An aspartate on a helix sits at the heart of this site on the NifU-family SUF system FeS assembly protein, with other acidic side chains beside it and a hydrophobic patch close by. The binder is a 64-residue minibinder that lays two helices across this surface. All structures and binding effects described here are predicted by computation, and none has been measured in a laboratory.

Target sequence: MDDIYREQILEHARHPRNFGHLPAPTVIREERNPLCGDQIRLELAITDDVITDVRFSGRGCAISQASASLLTEAIKGMPVAAAKQFSKDDLLDLIGIPLAHNPTRLKCALLSLKALKAGLYGVSQMDEDM

Starting binder: SERERIRAELLEDIAFVQDRIARTERRQAAEPRGAALWELHKRLLRRFRAYLRMLKRMLREVEA

Predicted starting complex, target first:
């Protein structure tokens, strides 16, 4: 039933967790979805290989904002090694909407993960079309 | 009919959620207990299992 997942998406889009900026980020990465103009900026504080704090900012549709809110909530406090293994499936499962057959919404949902992977690896994992 | 459409959608949703549970269980089993991803997968499993129970209740109501 879509209503449960829709309410989560709306709640996280309206009240995003970790929205804003860090005072002294270790990593900053910005990614854009050229098809819809969504833009996500991710800022990480990394100490001793642990993501001790995270913020996101930018603009976009409810799905991209809710996804960034859920992702940042999930990775806060996570060792970098575990965050590198955080998968597309993990994020899509947190969002809960079956987006596999909607490539446009899938791209929106994965924008924040693209920013995370680019920041952690120093290159974009999500440069390929989606 | 509308009832038949709702029933078919519920069956598809149940199958989808059961597949997500099975995949997430396998990923959790491959991770050290208490590690960050293990805890994430535990949280996901709790949500999926609750959703599966709700879908099965709705299916029984449609079939009643």
């Amino acid at each position: 039933m879509d209503d449960i997942y829709r309410e989560q998406i709306l709640e996280h889009a309206r009240h995003p967790r970790n929205f804003g900026h860090l005072p002294a980020p270790t990593v900053i990465r910005e990614e854009r979805n050229p098809l819809c103009g969504d833009q996500i900026r991710l800022e990480l504080a990394i100490t001793d290989d642990v993501i001790t704090d995270v913020r996101f900012s930018g603009r976009g549709c409810a799905i991209s904002q809710a996804s960034a809110s859920l992702l940042t909530e999930a990775i806060k406090g996570m060792p970098v090694a575990a965050a590198k293994q955080f998968s597309k499936d993990d994020l899509l499962d947190l969002i809960g909407i079956p987006l596999a057959h909607n490539p446009t919404r899938l791209k929106c949902a994965l924008l924040s993960l693209k920013a995370l992977k680019a920041g952690l690896y120093g290159v974009s994992q999500m440069d390929e079309d989606m | 009919s509308e009832r038949e459409r709702i029933r078919a959608e519920l069956l598809e949703d149940i199958a989808f959620v059961q597949d997500r549970i099975a995949r997430t269980e396998r990923r959790q089993a491959a991770e050290p207990r208490g590690a960050a991803l293990w805890e994430l997968h535990k949280r996901l499993l709790r949500r999926f299992r609750a959703y599966l129970r709700m879908l099965k209740r709705m299916l029984r109501e449609v079939e009643a």

That aspartate is the target's D93. From binder helix 1, R20 forms a salt bridge with it, and R27 pairs with both it and the target's D90. From helix 2, L37, L40 and L44 cover the area around the target's F86 and L94, while Y51 reaches the target's N-terminus. Each step makes one change to the parent sequence, meaning the best design so far.

L37K, in helix 2, is predicted to bind worse. The leucine rests against the target's Q85 and F86, whereas the lysine variant cannot be placed reliably on the target. A charged amine is probably a poor substitute for hydrocarbon beside a phenylalanine ring. The parent sequence keeps L37.

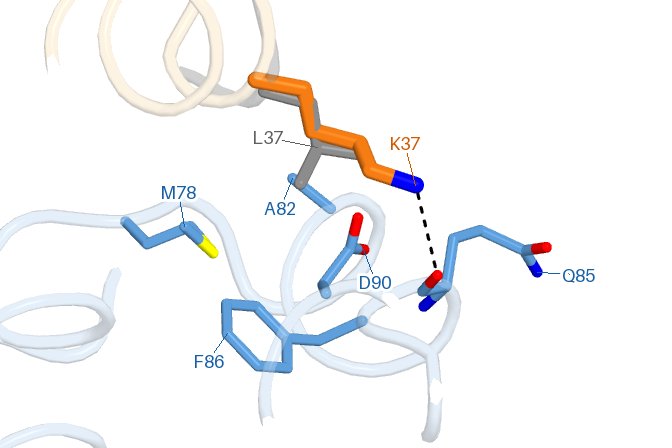
L37K is shown near the target's Q85 and F86, with the old side chain gray, the new one orange and target residues blue. In every panel, a dashed line is a polar contact in that particular model; the text goes by what most predictions agree on, which may be fewer bonds.

R47K, further along helix 2, is expected to give a stronger binder. Arginine hydrogen-bonds to the target's Q8 and the backbone of L94. Lysine instead bonds to the backbone of D93 and L94, and the binder's R27 gains contact with the target's D89. The compact amine may fit among backbone carbonyls more easily than the broad guanidinium group does. This variant becomes the parent sequence.

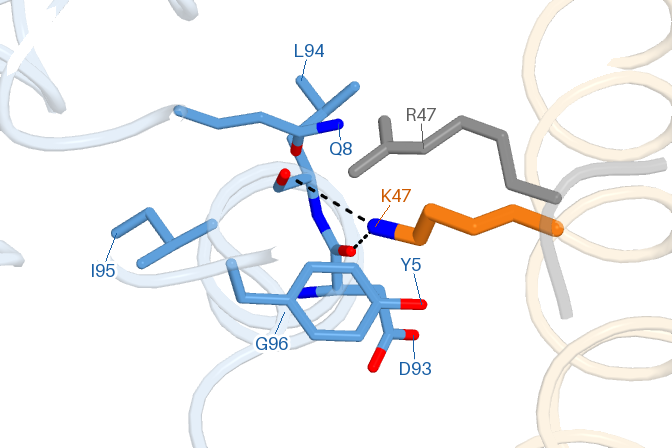
R47K is shown with the target's Y5, Q8, D93 and L94.

With L37I, the design is predicted to bind worse. In the current parent, L37 lies against the target's M78, A82, Q85 and F86, but with isoleucine the binding arrangement is uncertain. The two side chains are equal in size and both hydrophobic, which suggests that shape matters here. Leucine stays.

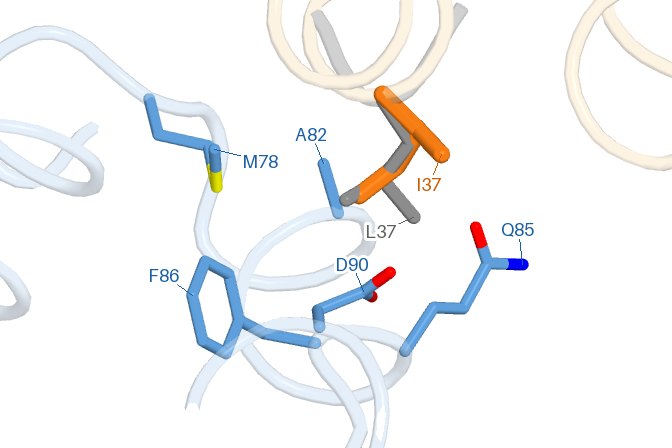
L37I is shown among the target's M78, A82, Q85 and F86.

L40M, a helical turn away, is expected to make a much weaker binder. L40 nestles against the target's F86, D90 and L94, and no dependable complex emerges with methionine. Its longer, more flexible chain may fill this space less snugly, and the change is dropped.

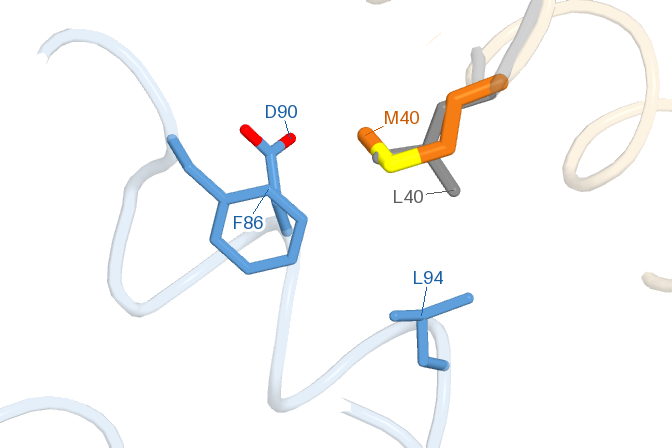
L40M is shown with the target's F86, D90 and L94.

The L37V variant is predicted to bind far worse. Leucine's fit against the target's M78, A82, Q85 and F86 gives way to an unsettled placement. Valine branches next to the backbone, as isoleucine does, and is also shorter, so it plausibly loses reach as well as helix stability. The parent is unchanged.

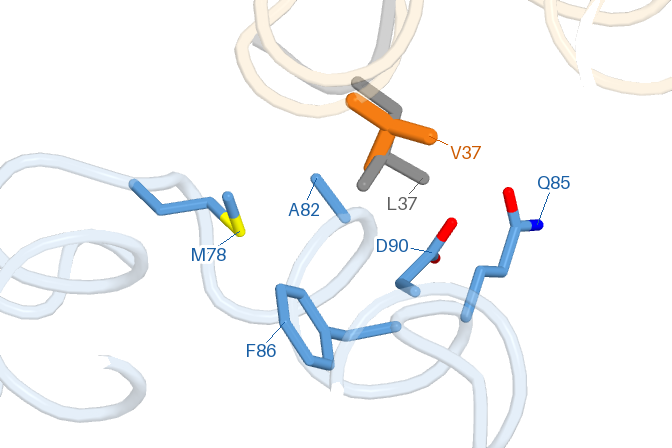
L37V is laid onto the earlier design's pose, beside the target's M78, A82, Q85 and F86.

E31H, in the loop between the binder's helices, yields a weaker predicted binder. Glutamate only grazes the target's Q85, and histidine finds no lasting partner. Elsewhere, the binder's R23 gains a salt bridge to the target's D89, and its R27 a hydrogen bond to the target's S87, so the contacts do not explain the loss. E31 is retained.

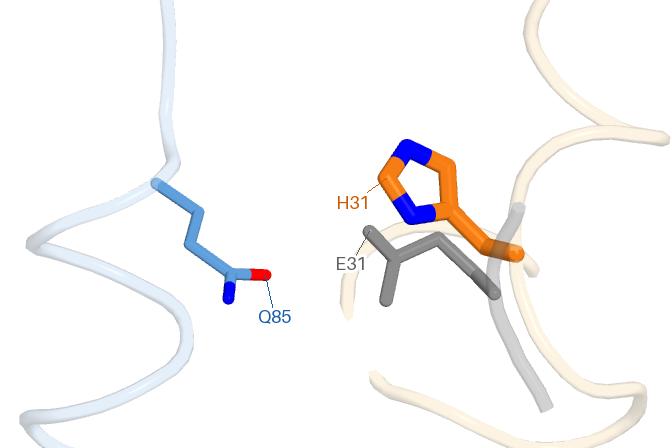
E31H is shown with the target's Q85.

E9Q, in helix 1, is predicted to bind better. Glutamate has no regular contact with the target, and glutamine merely brushes its M1. Meanwhile the binder's K47 trades its hydrogen bond to the target's D93 backbone for one to Q8. Removing a negative charge may ease the approach to an acidic target, though the direct contact is too faint to account for the gain. Q9 joins K47 in the parent sequence.

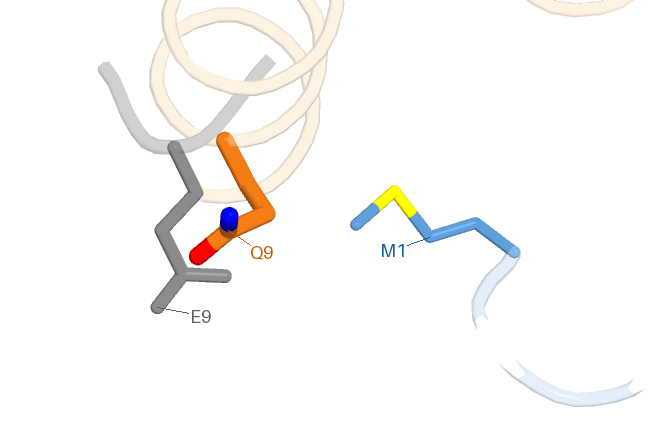
E9Q is shown with the target's M1.

R20N, also in helix 1, is expected to produce a far weaker binder. The arginine now forms salt bridges with the target's D89 and D93, while the asparagine variant has no well-defined position on the target. A short, neutral amide presumably cannot replace a long, positive side chain between carboxylates. The parent keeps R20.

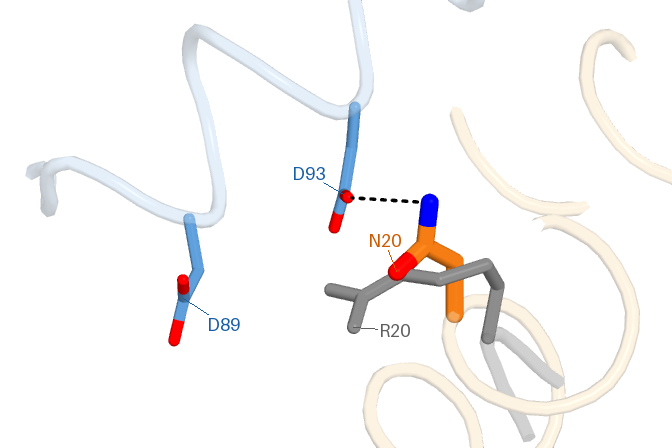
R20N is shown with the target's D89 and D93.

Back in the loop, E31L is predicted to bind worse. Glutamate's fleeting touch on the target's Q85 disappears, and leucine makes no consistent contact in its place. Since histidine also falls short, glutamate may help through its charge or its effect on the loop's shape. It remains in the parent.

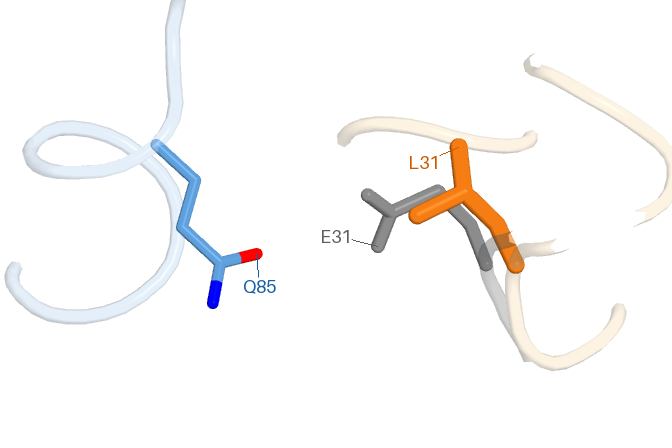
E31L is shown with the target's Q85.

For R27E, in helix 1, the prediction is much worse binding. Arginine leans on the target's D89 and forms salt bridges with D90 and D93, and with glutamate the complex is no longer modelled convincingly. Reversing the charge probably turns attraction to this acidic cluster into repulsion. The change is discarded.

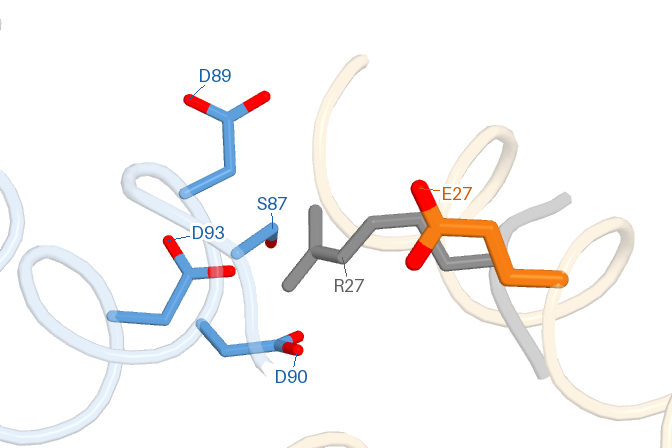
R27E is shown with the target's S87, D89, D90 and D93.

The R20A variant is expected to be a much weaker binder. The salt bridges to the target's D89 and D93 vanish, leaving alanine only just in reach of D93. Together with R20N, this suggests that the position depends on charge and length, which neither replacement supplies. Arginine stays.

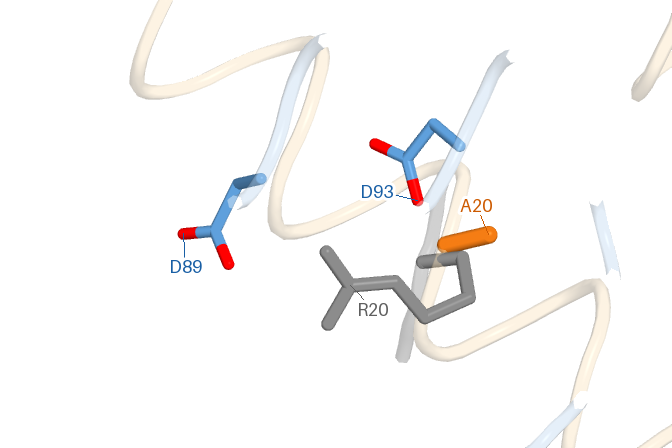
R20A is shown with the target's D89 and D93.

L40Y, in helix 2, is predicted to bind far worse. Where leucine fits against the target's F86, D90 and L94, tyrosine leaves the docking in doubt. Its ring and hydroxyl may be too bulky and polar, and with methionine also faring badly, the space seems to suit leucine's particular shape. L40 is kept.

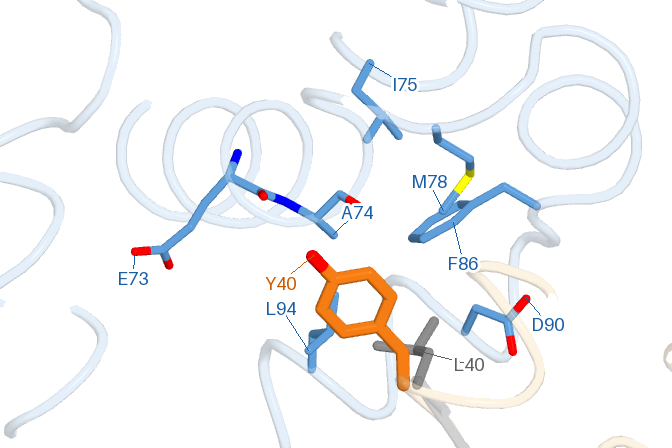
L40Y is laid onto the earlier design's pose, near the target's A74, M78, F86, D90 and L94.

L37K, now made in the parent carrying Q9 and K47, is expected to give a far weaker binder. Leucine again rests on the target's Q85 and F86, and the lysine variant again lacks a trustworthy placement. Seeing this in both backgrounds supports the inference that the patch prefers a well-fitted nonpolar group. The parent stands.

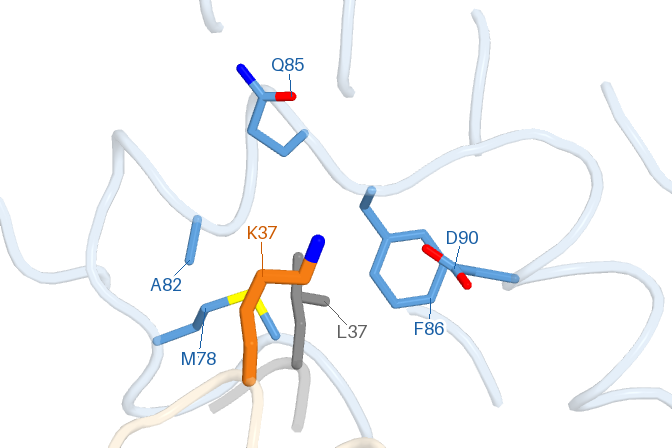
L37K is shown with the target's M78, A82, Q85 and F86.

With K47N, binding is predicted to be worse. Lysine's hydrogen bond to the target's Q8 is lost, and asparagine only skims Y5. Both arginine and lysine reach hydrogen-bond partners from here, so asparagine is probably too short, and the lost charge may also count. K47 is carried forward.

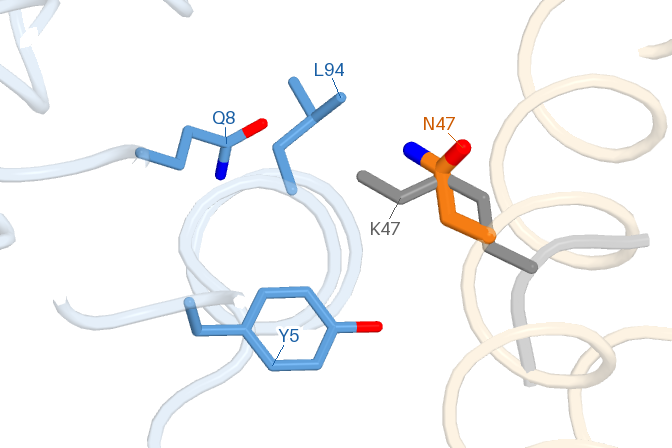
K47N is shown with the target's Y5, Q8 and L94.

R23N, in helix 1, is expected to make a far stronger binder. The arginine has no stable target partner in the parent, and asparagine makes only glancing contact with the target's D89. The gains appear elsewhere, as the binder's F16, K47 and F48 settle against the target's I97, Y5 and G96, respectively. One interpretation is that removing a bulky positive residue between the binder's R20 and R27 lets both helices seat more closely. The parent sequence takes up N23.

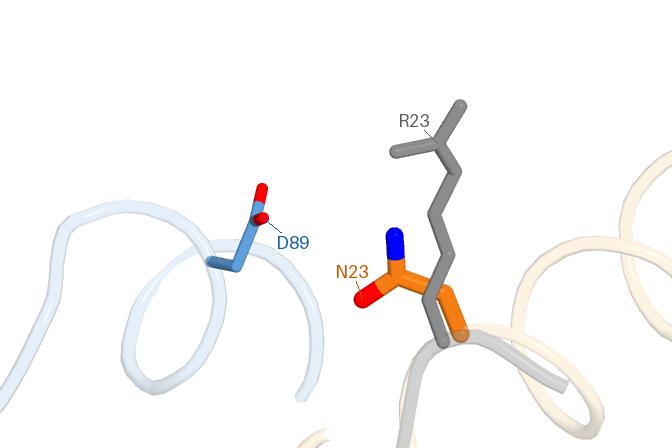
R23N is shown with the target's D89.

F16V, earlier in the same helix, is predicted to bind much worse. Phenylalanine lies across the target's loop at G96, I97 and P98, while valine makes no sustained contact. The binder's R20 gains contact with the target's G96, including a backbone hydrogen bond, but loses its salt bridge to D89. The binder's K47 also lets go of the target's Y5 and Q8. The ring thus appears both to cover the loop and to hold the wider interface in register, and it is retained.

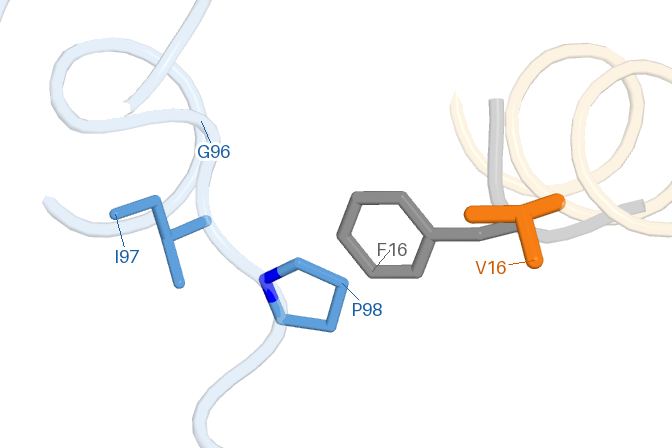
F16V is shown with the target's G96, I97 and P98.

The best design overall carries E9Q, R23N and R47K, and is predicted to bind far better than the starting binder.

Final sequence: SERERIRAQLLEDIAFVQDRIANTERRQAAEPRGAALWELHKRLLRKFRAYLRMLKRMLREVEA

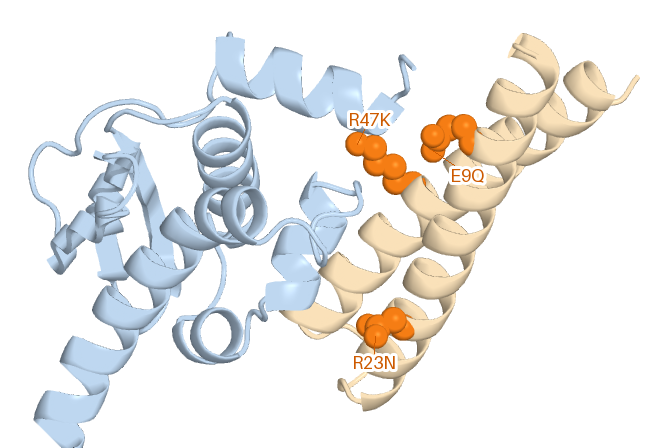
The final complex is shown with the target pale blue, the binder pale orange and the side chains that differ from the start as orange spheres.

The predictions favor a binder that meets the target's D89, D90 and D93 with long, positive side chains, here R20 and R27. Beside them, they favor leucine at binder positions 37 and 40 against the target's F86, and phenylalanine at position 16 over the target's G96 to P98 loop. At position 47, lysine is preferred to arginine or asparagine, and it reaches the target's I4, Y5 and Q8. The modelled interface also includes hydrogen bonds from the binder's T24, H41 and Y51 to the target's D93, D90 and D3, respectively, and packing by the binder's A36, L44, F48 and Y51, although no step tests these positions.

At the binder's margins, the predictions favor neutral amides at positions 9 and 23 and glutamate at position 31. They argue against short, neutral residues at 20, a negative charge at 27, valine in place of the ring at 16, and swapping the leucines at 37 and 40, even for similarly hydrophobic side chains.